Designing a nanobody against a DUF5655 domain

A binding site that mixes exposed hydrocarbon with charges of both signs poses a chemical problem: a binder must cover the oily parts without stranding polar groups that were comfortable in water. The DUF5655 domain-containing protein from Eubacteriales offered such a site, built from strands and their neighbouring loops. Every structure and effect described here was predicted by a structural model, and none was verified by experiment.

Target sequence: MDQEKLDLFFAKKPQLKSLFLTLDGMLRQRYGSLFFKVQKSQISFCDPRPFCWVWLPIRDGIKGRPEEYLVVSFGLDHEIRHSRLIEAVEPYPGRWTHHTIVSKETELDEELMGWILEAHEWMVNK

Starting nanobody sequence: QVQLQESGGGTVQPGGSLKLSCSAAPEYADSIALMGWFRQAPGQEREFVAGIDLFIDRTYYADSVKGRFTISRDNAMNAVYLQMNSVKAEDTAVYYCAARLSLLRNPSASRDYYWGQGTQVTVSS

Structure prediction before any mutation:
Amino acid sequence: MDQEKLDLFFAKKPQLKSLFLTLDGMLRQRYGSLFFKVQKSQISFCDPRPFCWVWLPIRDGIKGRPEEYLVVSFGLDHEIRHSRLIEAVEPYPGRWTHHTIVSKETELDEELMGWILEAHEWMVNK
Amino acid sequence: QVQLQESGGGTVQPGGSLKLSCSAAPEYADSIALMGWFRQAPGQEREFVAGIDLFIDRTYYADSVKGRFTISRDNAMNAVYLQMNSVKAEDTAVYYCAARLSLLRNPSASRDYYWGQGTQVTVSS
């Protein structure tokens, strides 16, 4: 675990670190070899290739958004259209990056975990 | 509405190199989700060449250019570059910079790509 980099990543929003660690714990229960890498602008979950990303919004105060939140991103070979998915982009034909926001632990639920598990499955079978 | 400025096109010999650049106006510095390049040869449909997902910092390449072209970005300039190496006659096309705004930053933004005017790349034997 890259604790010093993790502390620096969340330095301006330390409450979001605990939310991230809850997500890490939930994924680690499922995948025994899971690890994450802390990079300059995002954290990637890997097993062993990246399949889920966590990053912080560049700016605060967007209308209709929680005051503090994580962005959770994952890739699939198709678009899911769902009200929780605030953005889905296709950077390469047949590869869709989905973005959702998480501001509290109750949003780390079976629905979100289902999407992340599907992204993990796609990463493994590629 | 996003204005994209392209440069770097021209004529190059087979096996040679060119570097294309594309920048967006500074007011869009943190509003673009995807930025990259498409190309269109005469009589052909526009095809994807290379792109960057600017939020998770991942690059993507069409199979036809993988290993020969490299896309990169300049965070400060809100710009992307396409380094074209080992060019082939088949790479002759008009190259278009493309950008898509983030719905994360602007929930009302269009889901459509914004396009540059294009820059001609000609590989002459």

Residues are numbered sequentially along each chain, without an antibody numbering scheme. Each design was made from the best one so far, called the parent, and compared with it.

In the starting model, the binder's CDR2 loop lay against target Trp53 and Trp55 and reached the target loop carrying Pro91, Tyr92 and Arg95. CDR3 made hydrogen bonds to target Glu87 and Arg65, while its Leu104 rested among target Trp55, Val71, Ile86 and His99. CDR1 contributed a salt bridge from Asp30 to target Arg59.

Relative to the parent, S31Y made the nanobody an equivalent binder in the prediction. Ser31, in CDR1, had no steady contact with the target, whereas the tyrosine lay against target Arg59 and hydrogen-bonded to it. Aromatic rings often pair well with arginine, but an added contact need not bring a net gain, and the mutation was not kept.

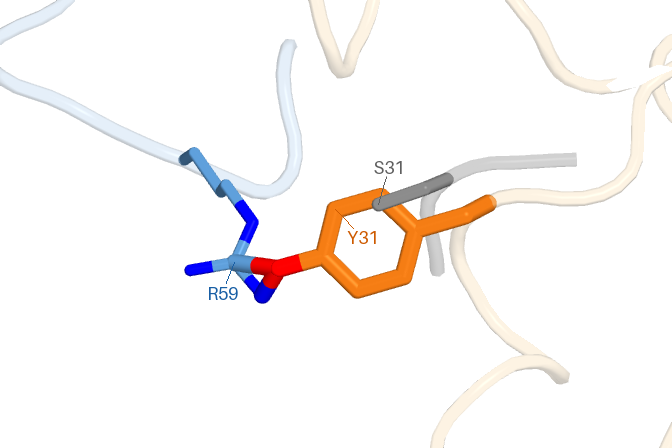
S31Y beside target Arg59, with the old side chain in gray, the new one in orange and target residues in blue. The close-ups each come from a single predicted structure, whose polar contacts are dashed; only those that persist from model to model count as bonds in the text.

Carrying D53S+F55L+L101S, the nanobody was predicted to bind far worse than the parent. Binder Phe55 in CDR2 had packed against target Trp55, while Asp53 only grazed target Val89 and Thr97, and Leu101 in CDR3 grazed target Glu87. The model could not place the variant reliably. Losing an aromatic partner for the tryptophan may have mattered, but the three mutations could not be judged separately.

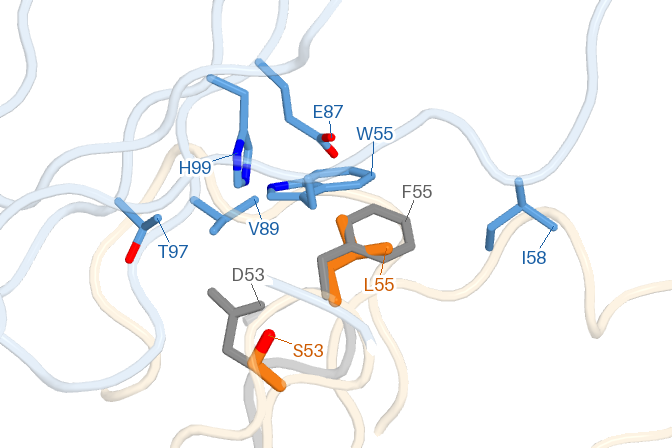
F55L and D53S, with the variant laid onto the parent's pose, near target Trp55, Val89, Thr97 and His99.

The D57R+Y60R design seemed, by computation, to bind far less strongly than the parent. In CDR2, Asp57 had only brushed target Gln42, but Tyr60 had lain against target Pro91, Tyr92 and Arg95. No trustworthy pose emerged. Both mutations added positive charge, and an arginine at position 60 would plausibly have been repelled by target Arg95.

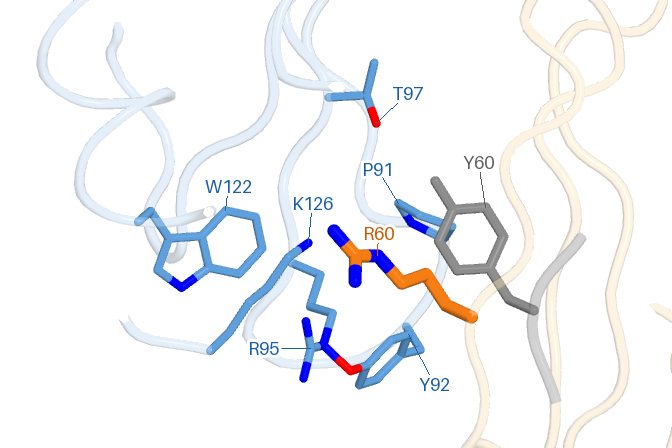
Y60R among target Pro91, Tyr92, Arg95 and Thr97.

F55M+Y60W appeared not to matter for predicted binding. Binder Met55 still covered target Trp55 and also reached His99, and binder Trp60 kept the tyrosine's neighbours. Elsewhere, binder Leu104 lost touch with target Val71. A flexible nonpolar chain and a larger ring were apparently tolerated together, but the parent stayed.

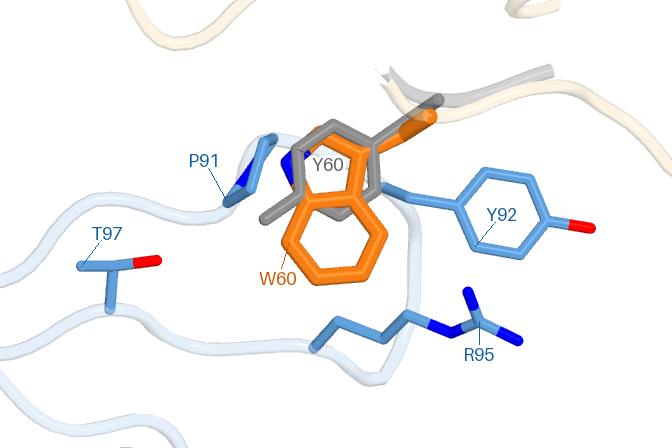
Y60W against target Pro91, Tyr92 and Arg95.

Compared with the parent, L34K+Y60K+R105K gave a far poorer binder in the model. Leu34 in CDR1 had covered target Val89 and Pro91, next to the patch under Tyr60, while Arg105 in CDR3 had only skimmed the target loop around Arg59. The variant had no dependable placement. Lysine is costly to bury, so putting it at two packing positions was a likely problem, though no mutation was isolated.

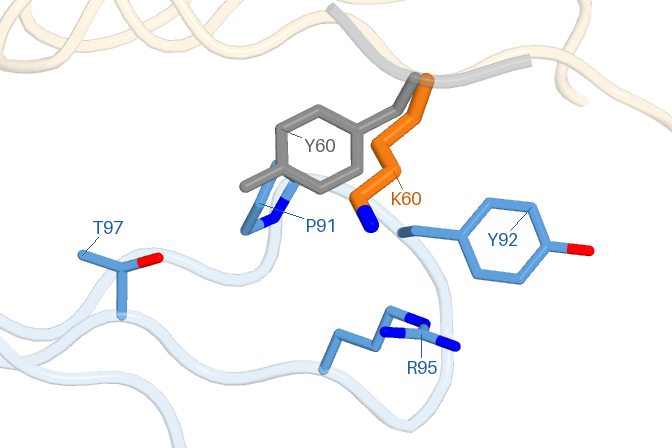
Y60K near target Pro91, Tyr92 and Arg95.

With Y60F, the nanobody was expected to bind worse than the parent. Only a hydroxyl was removed from the ring lying on target Pro91, Tyr92 and Arg95, yet the model no longer settled on a pose. The parent's packing contacts did not explain this. Since tryptophan had been tolerated alongside F55M, the position may have preferred a ring bearing a polar group.

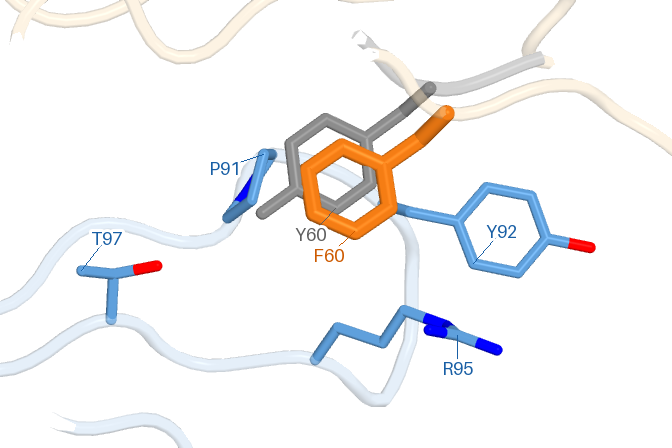
Y60F beside target Pro91, Tyr92 and Arg95.

The R105L design was predicted to bind more strongly than the parent. Binder Arg105 had made only glancing contact with target Ile58, Arg59, Ile62 and Arg65. The leucine packed against target Pro57, Ile58 and Arg59, with a backbone hydrogen bond to Arg59, although binder Leu103 lost its backbone bond to target Arg65. A neutral, oily side chain probably suited a loop that was both hydrophobic and positively charged. This design became the parent.

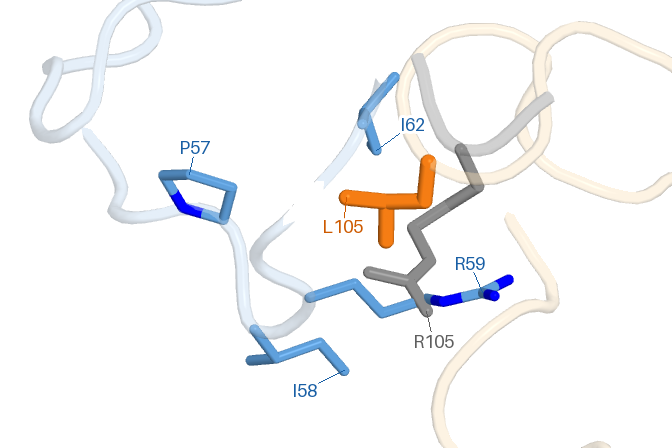
R105L at the target loop containing Pro57, Ile58, Arg59 and Ile62.

F55Y+S102D seemed to hurt predicted binding severely. Binder Phe55 had rested on target Trp55, and Ser102 in CDR3 lay just within reach of target Glu87. The model found no convincing arrangement for the pair of mutations. An aspartate beside Glu87 would have brought like charges together, although the new hydroxyl at position 55 could also have contributed.

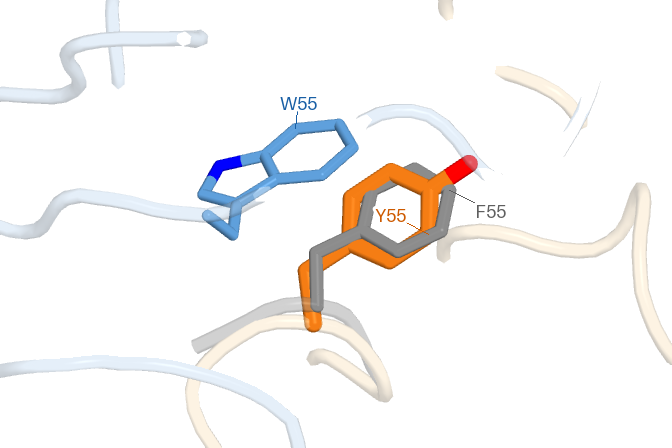
F55Y beside target Trp55, with the variant laid onto the parent's pose.

Relative to the parent, R58M+S108N made the nanobody a better binder in the calculation. Arg58 in CDR2 had packed on target Trp53 while sitting close to the like charge of target Arg95. Methionine kept the packing without the charge, and binder Tyr60 gained a hydrogen bond to Arg95. Position 108 in CDR3 had no steady contact before or after, so relief of repulsion was the likelier explanation, though it was not tested alone. Both mutations were carried forward.

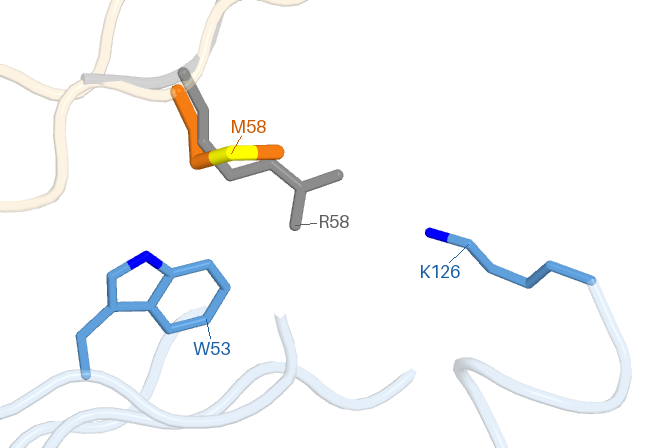
R58M near target Trp53 and Lys126.

Carrying Y113L, the nanobody was predicted to bind like the parent. Tyr113 in CDR3 had only brushed target Glu90, and the leucine made no lasting contact. Little seemed to depend on this peripheral position, and the tyrosine stayed.

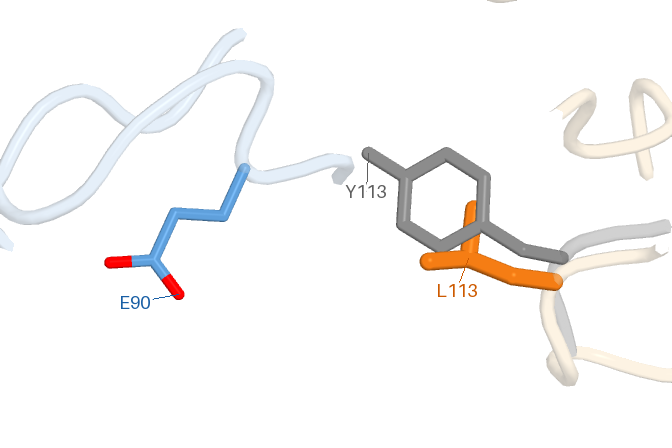
Y113L near target Glu90.

The D53E design appeared, in the model, to bind more strongly than the parent. Binder Asp53 had scarcely reached target Val89 and Thr97. Glutamate, longer by one methylene, formed a salt bridge with target Arg95, hydrogen-bonded to Thr97 and packed on Pro91 and Thr97, while binder Leu34 lost its contact with target Val89. The charge was unchanged, so the benefit probably came from reach. This design became the parent.

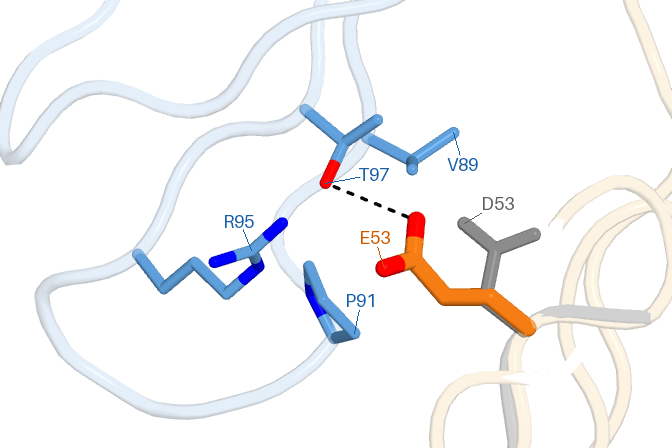
D53E among target Val89, Pro91, Arg95 and Thr97.

R100M+L103V+R111K seemed to help predicted binding. All three lay in CDR3. Binder Lys111 formed a salt bridge with target Glu87, where the arginine had only grazed Ala88. Val103 kept the backbone hydrogen bond to Glu87 but not the leucine's packing, Met100 made less contact with target Val89 than the arginine had, and binder Leu104 lost its backbone bond to Glu87. The new ion pair may have outweighed these losses, but credit could not be assigned, and all three mutations were kept.

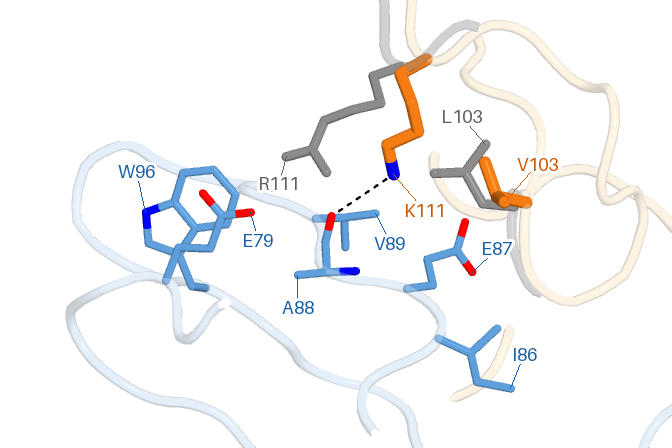
L103V and R111K around target Ile86, Glu87, Ala88 and Val89.

Against the parent, I56Y produced a far poorer binder in the prediction. Ile56 in CDR2 had packed on target Trp53. The tyrosine instead lay against target Trp55, Val71 and His99, and the pose shifted. Binder Glu53 lost its contacts with target Pro91, Arg95 and Thr97, meeting Val89 and His99 instead, and binder Asp30 regained a salt bridge to target Arg59. The bulky ring apparently found room only by disrupting a better arrangement.

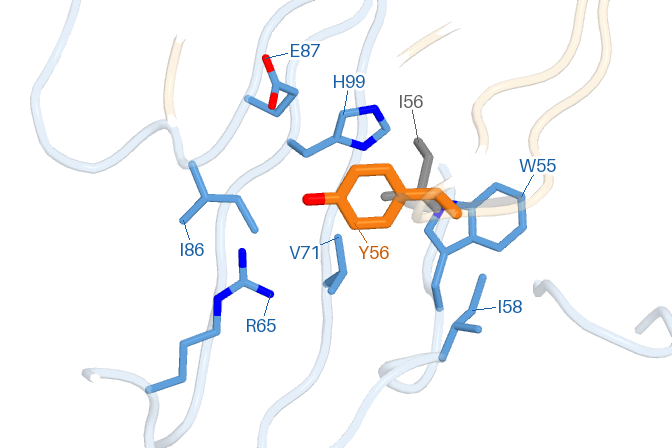
I56Y near target Trp55, Val71 and His99, with the parent laid onto the variant's pose.

With S102R, the nanobody was computed to bind far worse than the parent. Binder Ser102 had hydrogen-bonded to target Glu87, and the arginine packed against that residue and formed a salt bridge. Binder Phe55 also gained contact with target Ile58. However, binder Leu104 lost its packing on target Trp55 and Val71 and its backbone bond to Arg65. An attractive charge pair apparently could not pay for unseating the nearby leucine.

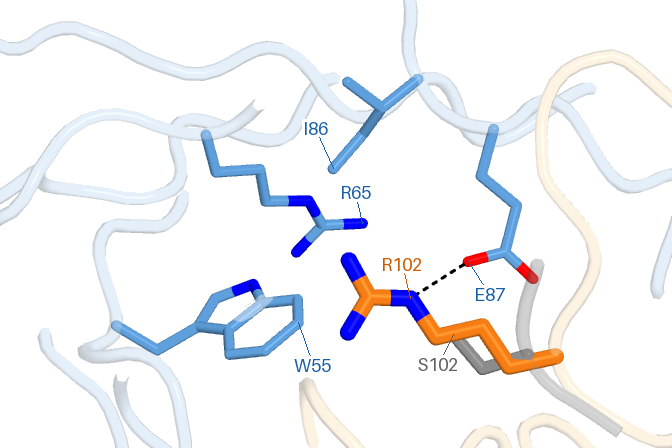
S102R among target Trp55, Arg65, Ile86 and Glu87.

The E53L+F55N+S102E design was expected to bind far less strongly than the parent. The model could not position it with confidence. Leucine could not replace binder Glu53's bonds to target Arg95 and Thr97, asparagine offered target Trp55 little nonpolar surface, and glutamate put a negative charge where serine had bonded to target Glu87. Any of these could have been responsible.

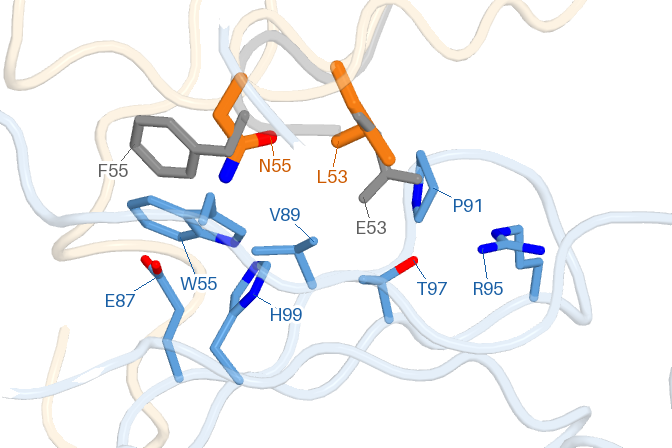
F55N and E53L, with the variant laid onto the parent's pose, near target Trp55, Pro91, Arg95 and Thr97.

S31R+L34F+L101R appeared to hurt predicted binding. Binder Leu34 had covered target Val89 and Pro91, but phenylalanine met only Pro91. Arg31 lost the serine's faint contact with target Arg59, and Arg101, like the leucine, only grazed target Glu87. Binder Leu104 and Tyr113 gained hydrogen bonds to target Glu87 and the backbone of Pro91, respectively. These mixed changes did not clearly explain the result, and the parent stayed.

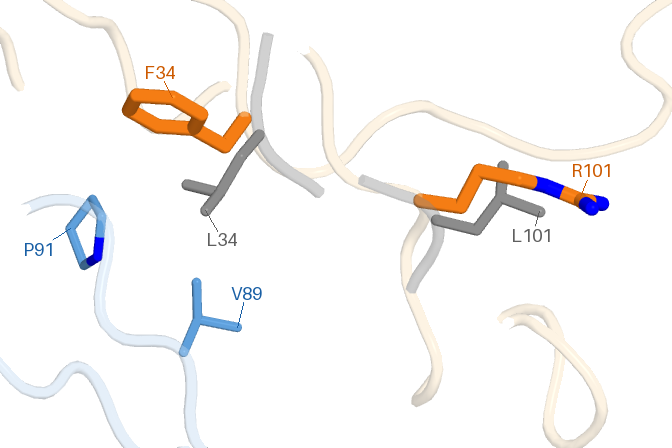
L34F and L101R, with target Val89 and Pro91 drawn.

The best design overall carried D53E+R58M+R100M+L103V+R105L+S108N+R111K. It was predicted to bind far better than the starting nanobody, with a confidently modelled interface.

Final sequence: QVQLQESGGGTVQPGGSLKLSCSAAPEYADSIALMGWFRQAPGQEREFVAGIELFIDMTYYADSVKGRFTISRDNAMNAVYLQMNSVKAEDTAVYYCAAMLSVLLNPNASKDYYWGQGTQVTVSS

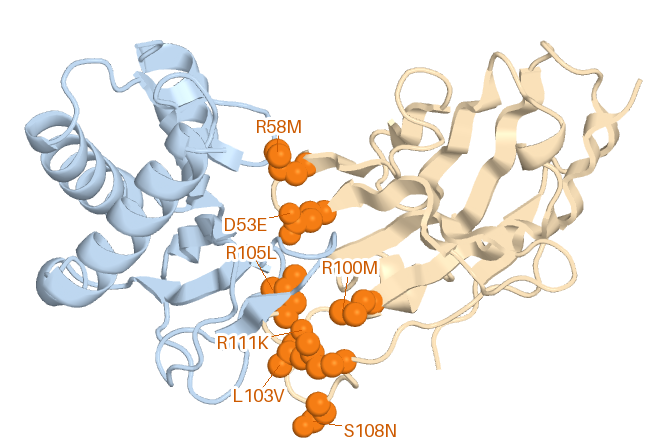
The final complex, with the target in pale blue, the binder in pale orange and side chains that differ from the start as orange spheres.

The predictions favored nonpolar cover for the target's exposed hydrocarbon: binder Leu104 among target Trp55, Val71, Ile86 and His99, Phe55 on target Trp55, Ile56 and Met58 on target Trp53, Leu34 on target Val89 and Pro91, and Leu105 on the loop at target Pro57. Around target Arg95, they favored a glutamate at binder position 53 and a ring with a polar group at 60. Target Glu87 was best met by a small hydrogen-bonding residue at 102 and the backbone at 103, with Lys111 as a plausible charge partner.

They argued against bulky replacements at binder positions 56 and 102, and against removing the hydroxyl of Tyr60. Positive side chains facing the target's arginines and acids at position 102 also looked unfavorable, though much of that evidence came from combined mutations. New contacts were not worth having in the model when they disturbed binder Glu53 or pulled Leu104 off target Trp55.